# Minibinder variants against a Mycobacteriaceae ATP-binding protein

The target was an ATP-binding protein from Mycobacteriaceae.

Target sequence: MTSSDRSVELIVAASPESLAVLRTLVAAVAAFEDFDLDAIADIRLAVDEACTGLVRAAVPGSSLRVVVDPSNDAVVIRASATCVADDSRGSAVVKPDSFGWHVLNSLADEVSTFADEPAIDGTQVLGVSLTSRRVSLQR

Starting binder sequence: SLTVEEMIRILEEHPDYARKFERLLIKLVKADGDAQIARILEAAQAGDFRRMMELMAERFPDGSGLDMLSRFIQLLIARNQ

Predicted starting complex, target first:
Amino acid sequence: MTSSDRSVELIVAASPESLAVLRTLVAAVAAFEDFDLDAIADIRLAVDEACTGLVRAAVPGSSLRVVVDPSNDAVVIRASATCVADDSRGSAVVKPDSFGWHVLNSLADEVSTFADEPAIDGTQVLGVSLTSRRVSLQR
Amino acid sequence: SLTVEEMIRILEEHPDYARKFERLLIKLVKADGDAQIARILEAAQAGDFRRMMELMAERFPDGSGLDMLSRFIQLLIARNQ
């Protein structure tokens, strides 16, 4: 996985109020990378769904970290937050076969989740990676 | 946050919101071909938002469908402020 020199990192409070700033950033980066308006709207909705899940799982008072990493024909968005480690609930971010899962997998070209090793204090970093590729090159 | 009755009223008063949700459903049907999601789309296209929501609750009994619809509508409202 290769970061570009044009990547942007945002760290905000893990709260629903912070999502407006994130949506604006993601839209701006996608626009600079020549995504059309429909693709930008799709990317924003996918990011909003993923980050809403992270905010809901995050330890209160913690931060949401988002890296928007454009490349030649795609944008990769990695979002993460510190969550309470809880193996009994499975994935805290995206529940398989939920409506949000269908949205993410339909609107993003690749979706993956990741988890760091649990910390001694019972917390764990969880994250989502989304890839959206430009559908172009029609001549 | 939004009740079923509130969502129905909003979608009826804002045809552009209803059309945006319909476009999302079209993409979901194209992506995975789920017959129950196709029935949800048909109800949305007919403007029968109560039936749409009933079918969403049937397909997604964990409440994820109605929760996403509520958030989708709230996002559209916030863009107009």

All structures and binding outcomes here came from computed predictions, and none was measured.

## Trial 1: R79E

In helix 5 of the starting binder, R79 lay close to the like-charged target R44. Replacing it with glutamate greatly improved predicted binding. E79 rested against target R44 and formed a salt bridge with it, so the gain probably came from turning a repulsion into an attraction. This variant became the parent, the running best on which further mutations were made.

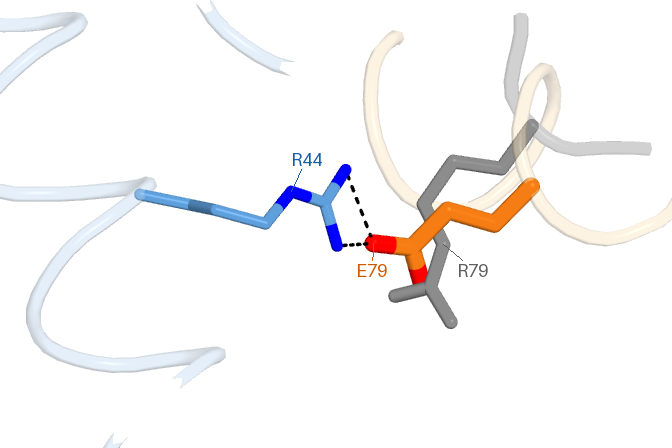
R79E beside target R44, with the old side chain in gray, the new one in orange and the target residue in blue. In every panel, a dashed line is a polar contact in that particular model; the text follows the consensus of the predictions, so the two can differ.

## Trial 2: D62S

Binder D62, a loop residue that only grazed target K95 and S98, was changed to serine. Predicted binding was essentially unchanged, and the parent kept D62. The serine made no lasting contact with the target, which suggested that the aspartate had been contributing little in this parent.

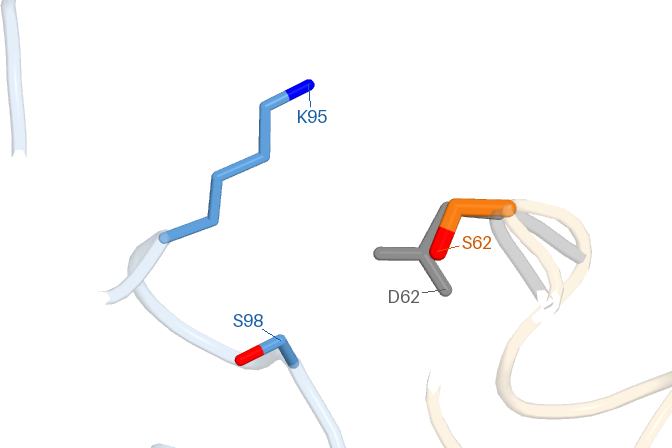
D62S, shown with target K95 and S98.

## Trial 3: L28M

Methionine replaced L28 in binder helix 2, where the leucine lay against target F99, H102 and V103. Predicted binding improved, and L28M was carried forward. M28 kept those partners and also reached target S106, while binder M56 came into contact with target F99. The longer, more flexible side chain probably fitted this largely hydrophobic surface more fully.

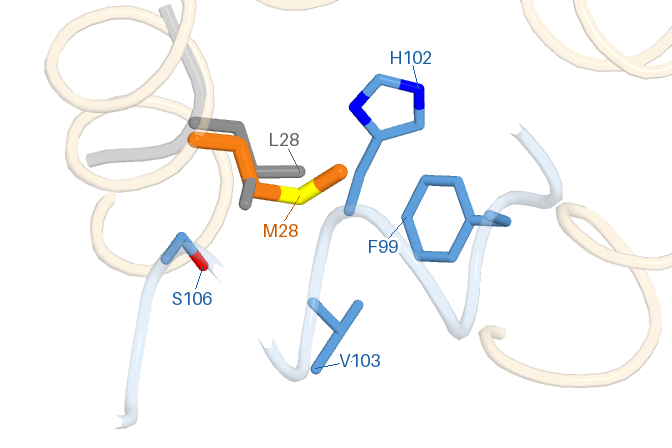
L28M among target F99, H102, V103 and S106.

## Trial 4: A31Y

A31, which touched target S106 from binder helix 2, was enlarged to tyrosine. This left predicted binding about where it was, and the alanine stayed. Y31 extended to target W101 and N105 as well as S106. The wider contact brought no clear benefit, perhaps because the cost of holding a large side chain in place offset it.

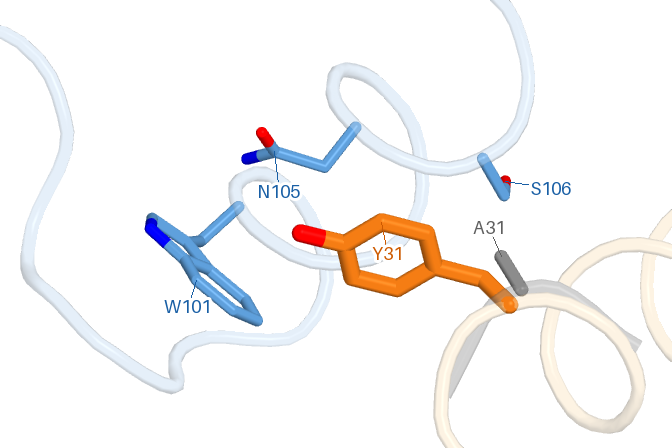
A31Y with target W101, N105 and S106.

## Trial 5: M28I

The parent's M28, in contact with target F99, H102, V103 and S106, was exchanged for isoleucine. No clear change in predicted binding followed, so methionine was retained. I28 met the same target residues, although binder M56 lost its contact with target F99. Reaching target S106, which both side chains did and leucine had not, may therefore have mattered more than that neighboring contact.

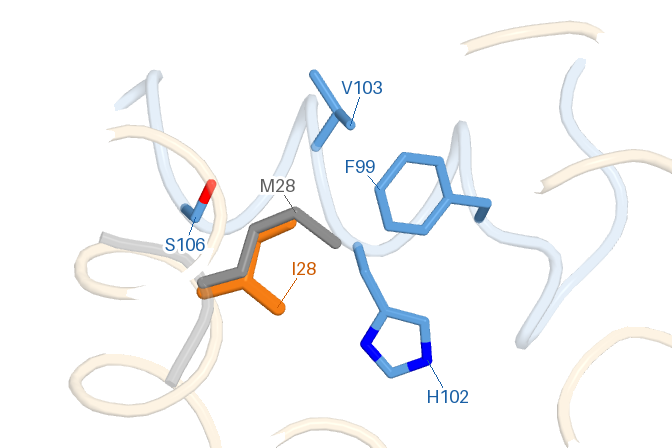
M28I against target F99, H102, V103 and S106.

## Trial 6: L25F

In the parent, L25 of helix 2 made only light contact with target F99. With phenylalanine in its place, predicted binding was sharply reduced, and the mutation was dropped.

The ring also did little more than brush target F99. Binder D32 settled against target H102, but binder F21, L24 and M28 lost their respective contacts with target F99, L45 and S106. The added bulk seemed to disturb the seating of helix 2 while offering little packing of its own.

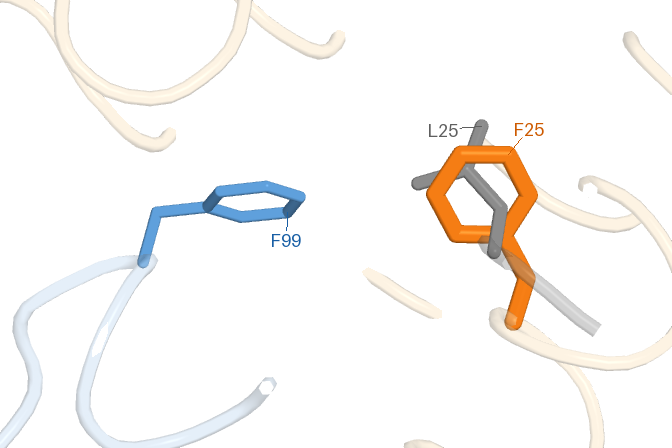
L25F near target F99.

## Trial 7: R71K

R71 in binder helix 5 formed salt bridges with target D48 and E49, leaned on target T52 and sat near the positive target R56. Substituting lysine reduced predicted binding, so the arginine remained.

K71 preserved the salt bridges and hydrogen-bonded to target T52, but the bridge between binder D67 and target R56 disappeared. Positive charge alone was apparently insufficient. Arginine's broad, flat end may have helped to organize the surrounding charged side chains.

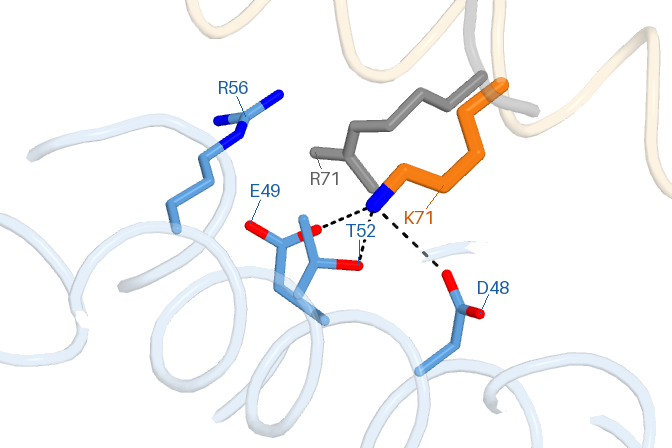
R71K with target D48, E49, T52 and R56.

## Trial 8: S64I

Isoleucine was tried in place of S64, a residue of binder helix 5 that hydrogen-bonded to the backbone of target F99. The result was a large reduction in predicted binding, and the parent kept serine.

I64 could not form that bond and scarcely met target F99. Binder L24 also lost contact with target V103, as did binder R71 with target T52. These wider changes suggested that a bulky side chain branching right next to the backbone was hard to accommodate here.

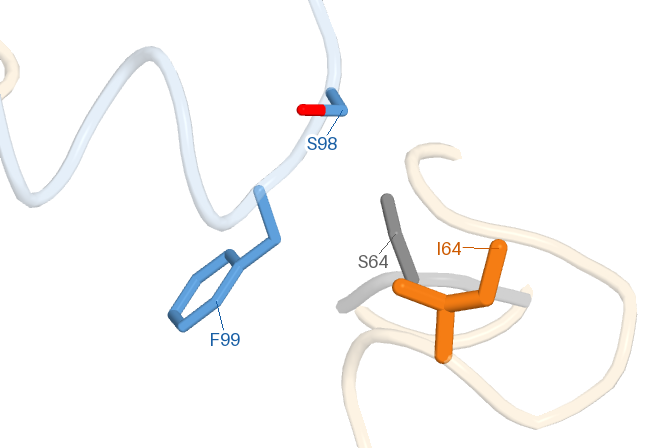
S64I beside target S98 and F99.

## Trial 9: D67E

Binder D67, whose salt bridge linked helix 5 to target R56, was lengthened to glutamate. Predicted binding was reduced, and the mutation was not kept. E67 still paired with target R56, but binder L24 parted from target L45 and binder R71 from target T52. Maintaining the bridge with an extra methylene group may have shifted the packing elsewhere.

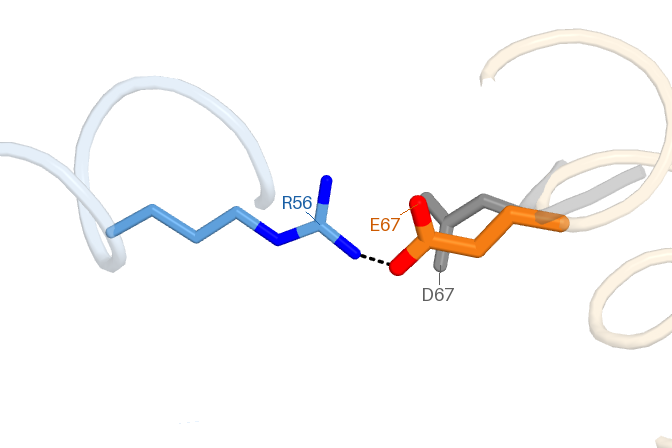
D67E opposite target R56.

## Trial 10: M28Y

Tyrosine took the place of binder M28, which lay across target F99, H102, V103 and S106. Predicted binding fell steeply, and M28 stayed in the parent.

Y28 contacted target F99 and H102, hydrogen-bonding to the latter, but missed target V103 and S106. Binder A31 also lost target S106, and target H102 lost its packing with binder I37 and its hydrogen bond from binder R59. A new contact between binder L75 and target L45 did not compensate. The rigid ring was probably too large for a site that accepted aliphatic chains.

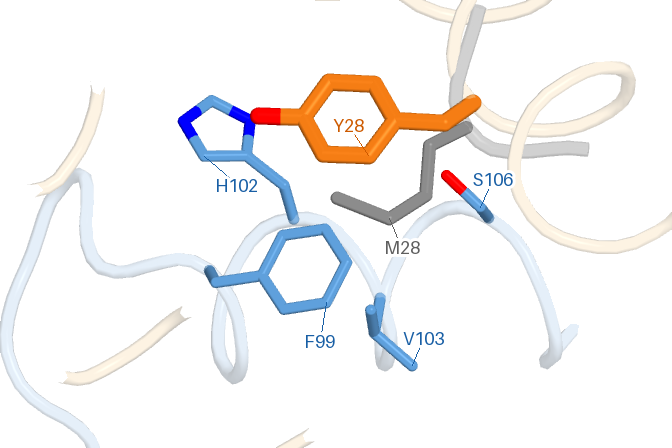
M28Y, shown with target F99, H102, V103 and S106.

## Trial 11: S64M

Binder S64, with its hydrogen bond to the target F99 backbone, was mutated to methionine. This reduced predicted binding and was set aside. M64 made only glancing contact with target R56 and F99, and the other contacts held. In this parent, the long side chain seemed to offer too little packing to pay for its lost flexibility and the missing bond.

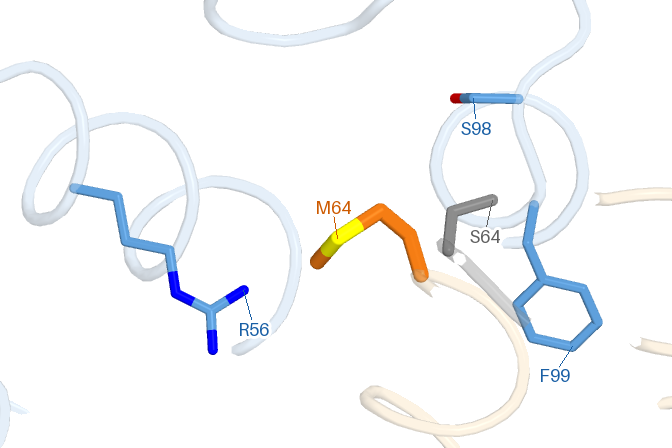
S64M near target R56, S98 and F99.

## Trial 12: D32S

D32 in binder helix 2 was hydrogen-bonded to target H102. When it became serine, predicted binding improved, and D32S joined the parent. S32 only skimmed target H102, so the contacts alone did not explain the gain. One possibility was that stripping water from a charged carboxylate at this spot had cost more than the hydrogen bond returned.

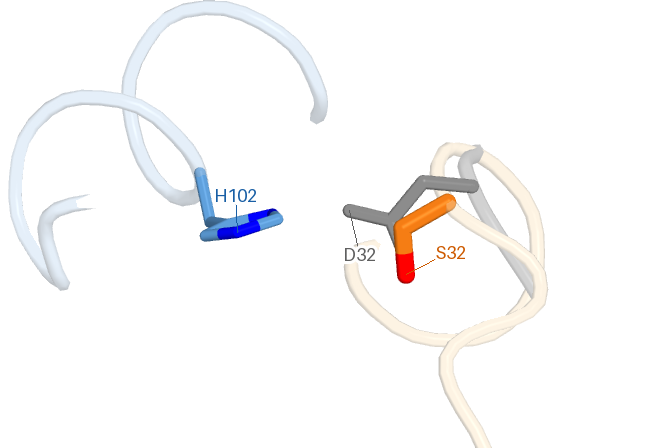
D32S beside target H102.

## Trial 13: R59Y

Tyrosine replaced R59 of binder helix 4, the salt-bridge partner of target D97. Predicted binding stayed about level, and the parent retained arginine. Y59 had no persistent target contact. Elsewhere, binder D34 came to lie against target H102, and binder F21 lost touch with target F99. Either the bridge to this target loop was worth little or the shifts offset one another.

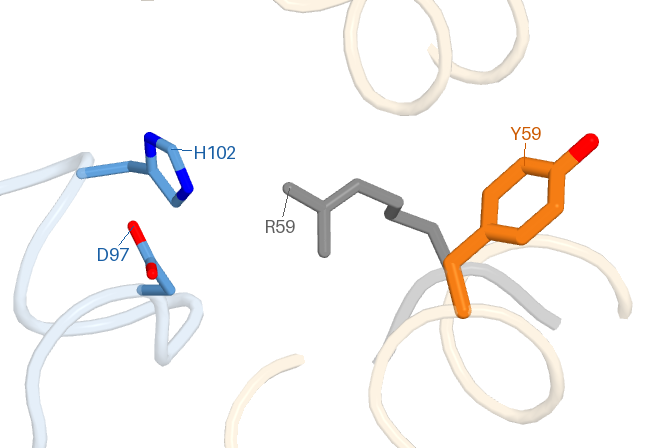
R59Y with target D97 and H102.

## Trial 14: M68F

M68 projected from binder helix 5 onto target L45, F99 and V103. Changing it to phenylalanine improved predicted binding, and the variant became the new parent. F68 held the same contacts and added one with target E49, although binder R71 gave up its salt bridge to target D48. A broad, rigid ring probably covered this hydrophobic patch better than the slender methionine had.

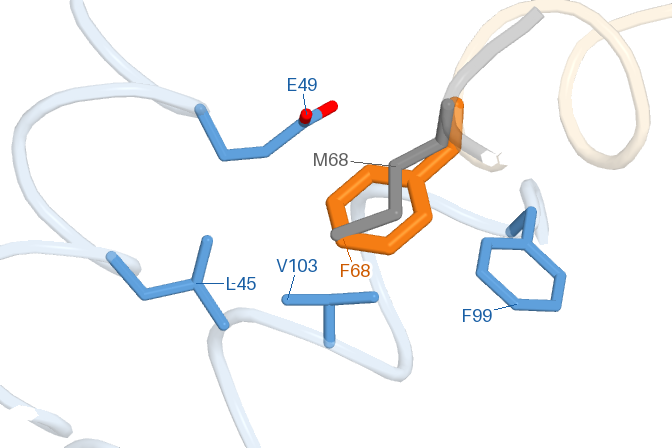
M68F among target L45, E49, F99 and V103.

## Trial 15: S32A

The parent's S32, in slight contact with target H102, was trimmed to alanine. Predicted binding was effectively unchanged, and serine was kept. A32 touched target H102 just as lightly. The hydroxyl thus appeared dispensable, consistent with the earlier gain at this position having come from removing aspartate.

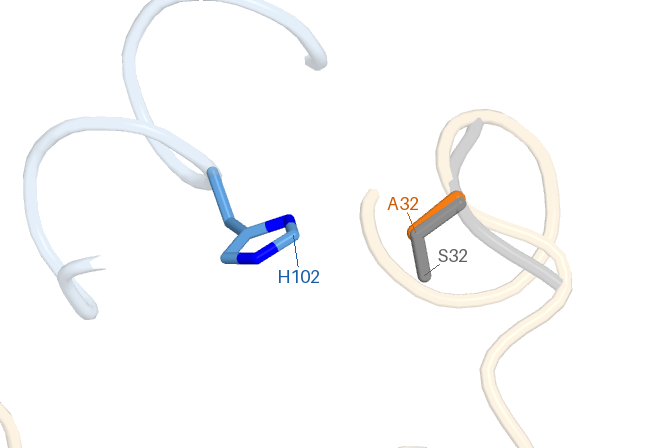
S32A next to target H102.

## Trial 16: Q36R

Q36 in binder helix 3 had no stable contact with the target. An arginine there made no appreciable difference to predicted binding and was not adopted. R36 did not engage the target either, so its charge presumably lay too far from any partner to matter.

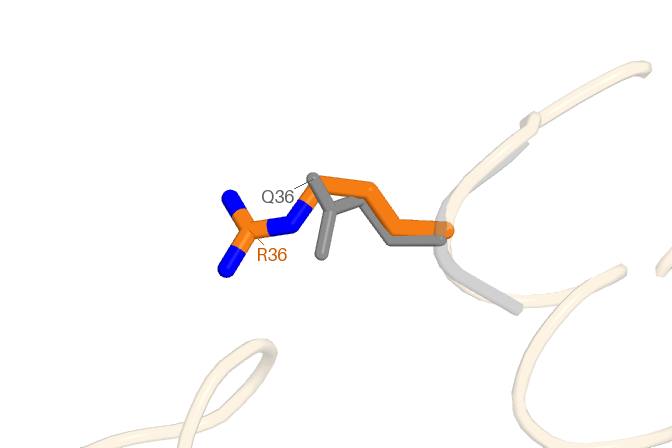
Q36R, with no target residue close enough to be drawn.

## Trial 17: S64L

Leucine was substituted for binder S64, which still hydrogen-bonded to the backbone of target F99. Predicted binding was roughly unchanged, and the serine stayed. L64 lacked the bond and only grazed target R56. Binder R71 regained its salt bridge with target D48, while binder D62 lost a bridge that it made to target K95 in this parent.

The backbone hydrogen bond was therefore not essential in every setting. Leucine branches farther from the backbone than isoleucine and may have fitted more easily. However, the parent had acquired D32S and M68F since isoleucine and methionine were tried, so the difference could not be assigned to side-chain shape alone.

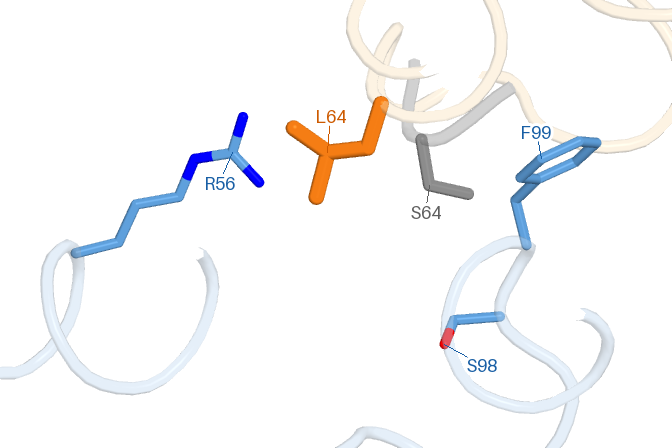
S64L with target R56, S98 and F99.

## Trial 18: D62Q

The binder's loop residue D62, now salt-bridged to target K95, was changed to glutamine. The variant about matched the parent in predicted binding and did not replace it. Q62 formed a hydrogen bond to target K95, so a neutral polar contact seemed to serve as well as the charged one. This agreed with the earlier tolerance of serine here.

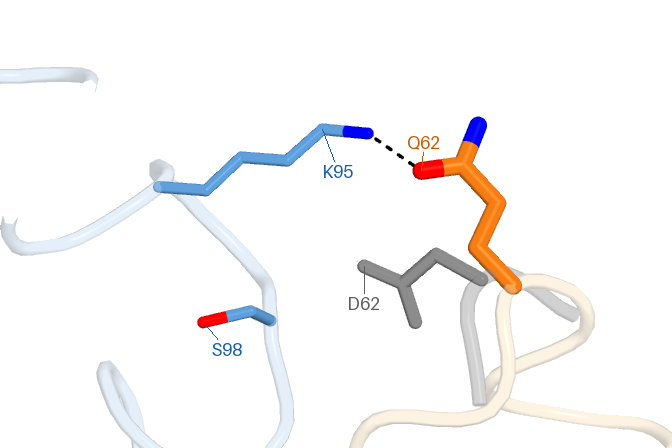
D62Q near target K95 and S98.

## Trial 19: F21Y

F21 of binder helix 2, which rested on target F99, was converted to tyrosine. Predicted binding showed no real change, and phenylalanine was retained. Y21 kept the contact with target F99, though binder M56 lost its own. The ring likely did the same job in both variants, with the hydroxyl adding no evident benefit.

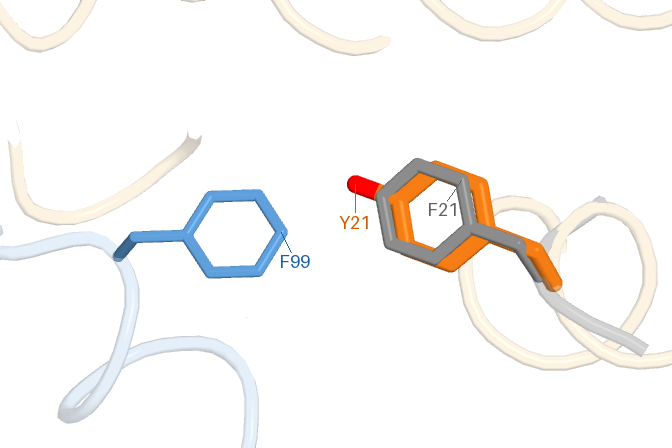
F21Y against target F99.

## The design with L28M, D32S, M68F and R79E

The best design overall was the parent established in trial 14. Its predicted binding was greatly improved over that of the starting binder, and its interface was modelled with confidence.

Final binder sequence: SLTVEEMIRILEEHPDYARKFERLLIKMVKASGDAQIARILEAAQAGDFRRMMELMAERFPDGSGLDFLSRFIQLLIAENQ

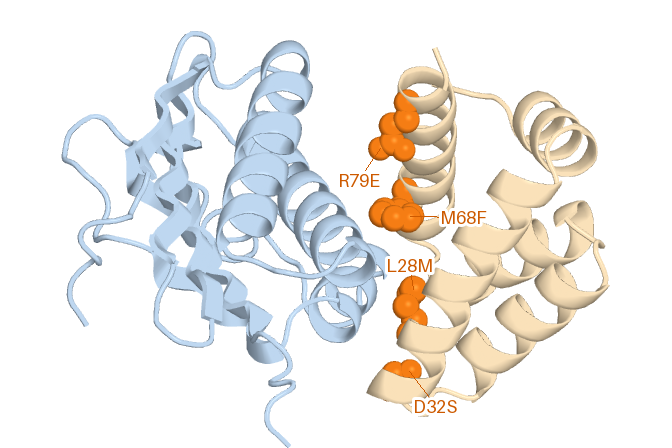
The whole final complex, with the target in pale blue, the binder in pale orange and the side chains that differ from the start as orange spheres.

## What the predictions favored

The modelled interface centered on target L45, F99, H102 and V103, covered mainly by binder helices 2 and 5 and loop residue F60. The predictions favored methionine or isoleucine at binder position 28 and phenylalanine at 68, and accepted either phenylalanine or tyrosine at 21. Binder L24, F60 and F72 also lined this surface but were never varied. Aromatic bulk was strongly disfavored at binder positions 25 and 28, where aliphatic side chains did better.

Along binder helix 5, the preferred charges complemented the target: glutamate at 79 for target R44, arginine at 71 for target E49, and aspartate at 67 for target R56. Arginine facing target R44 was best avoided. Shape seemed to count alongside charge, since even the conservative R71K and D67E reduced predicted binding.

Small, uncharged side chains were preferred to aspartate at binder position 32, beside target H102. At binder position 64, nothing tried surpassed serine and its bond to the target F99 backbone. Leucine was tolerated there in the final parent, whereas methionine and especially isoleucine were disfavored in an earlier one. Binder positions 31, 36, 59 and 62 accepted the substitutions tried with little effect on predicted binding.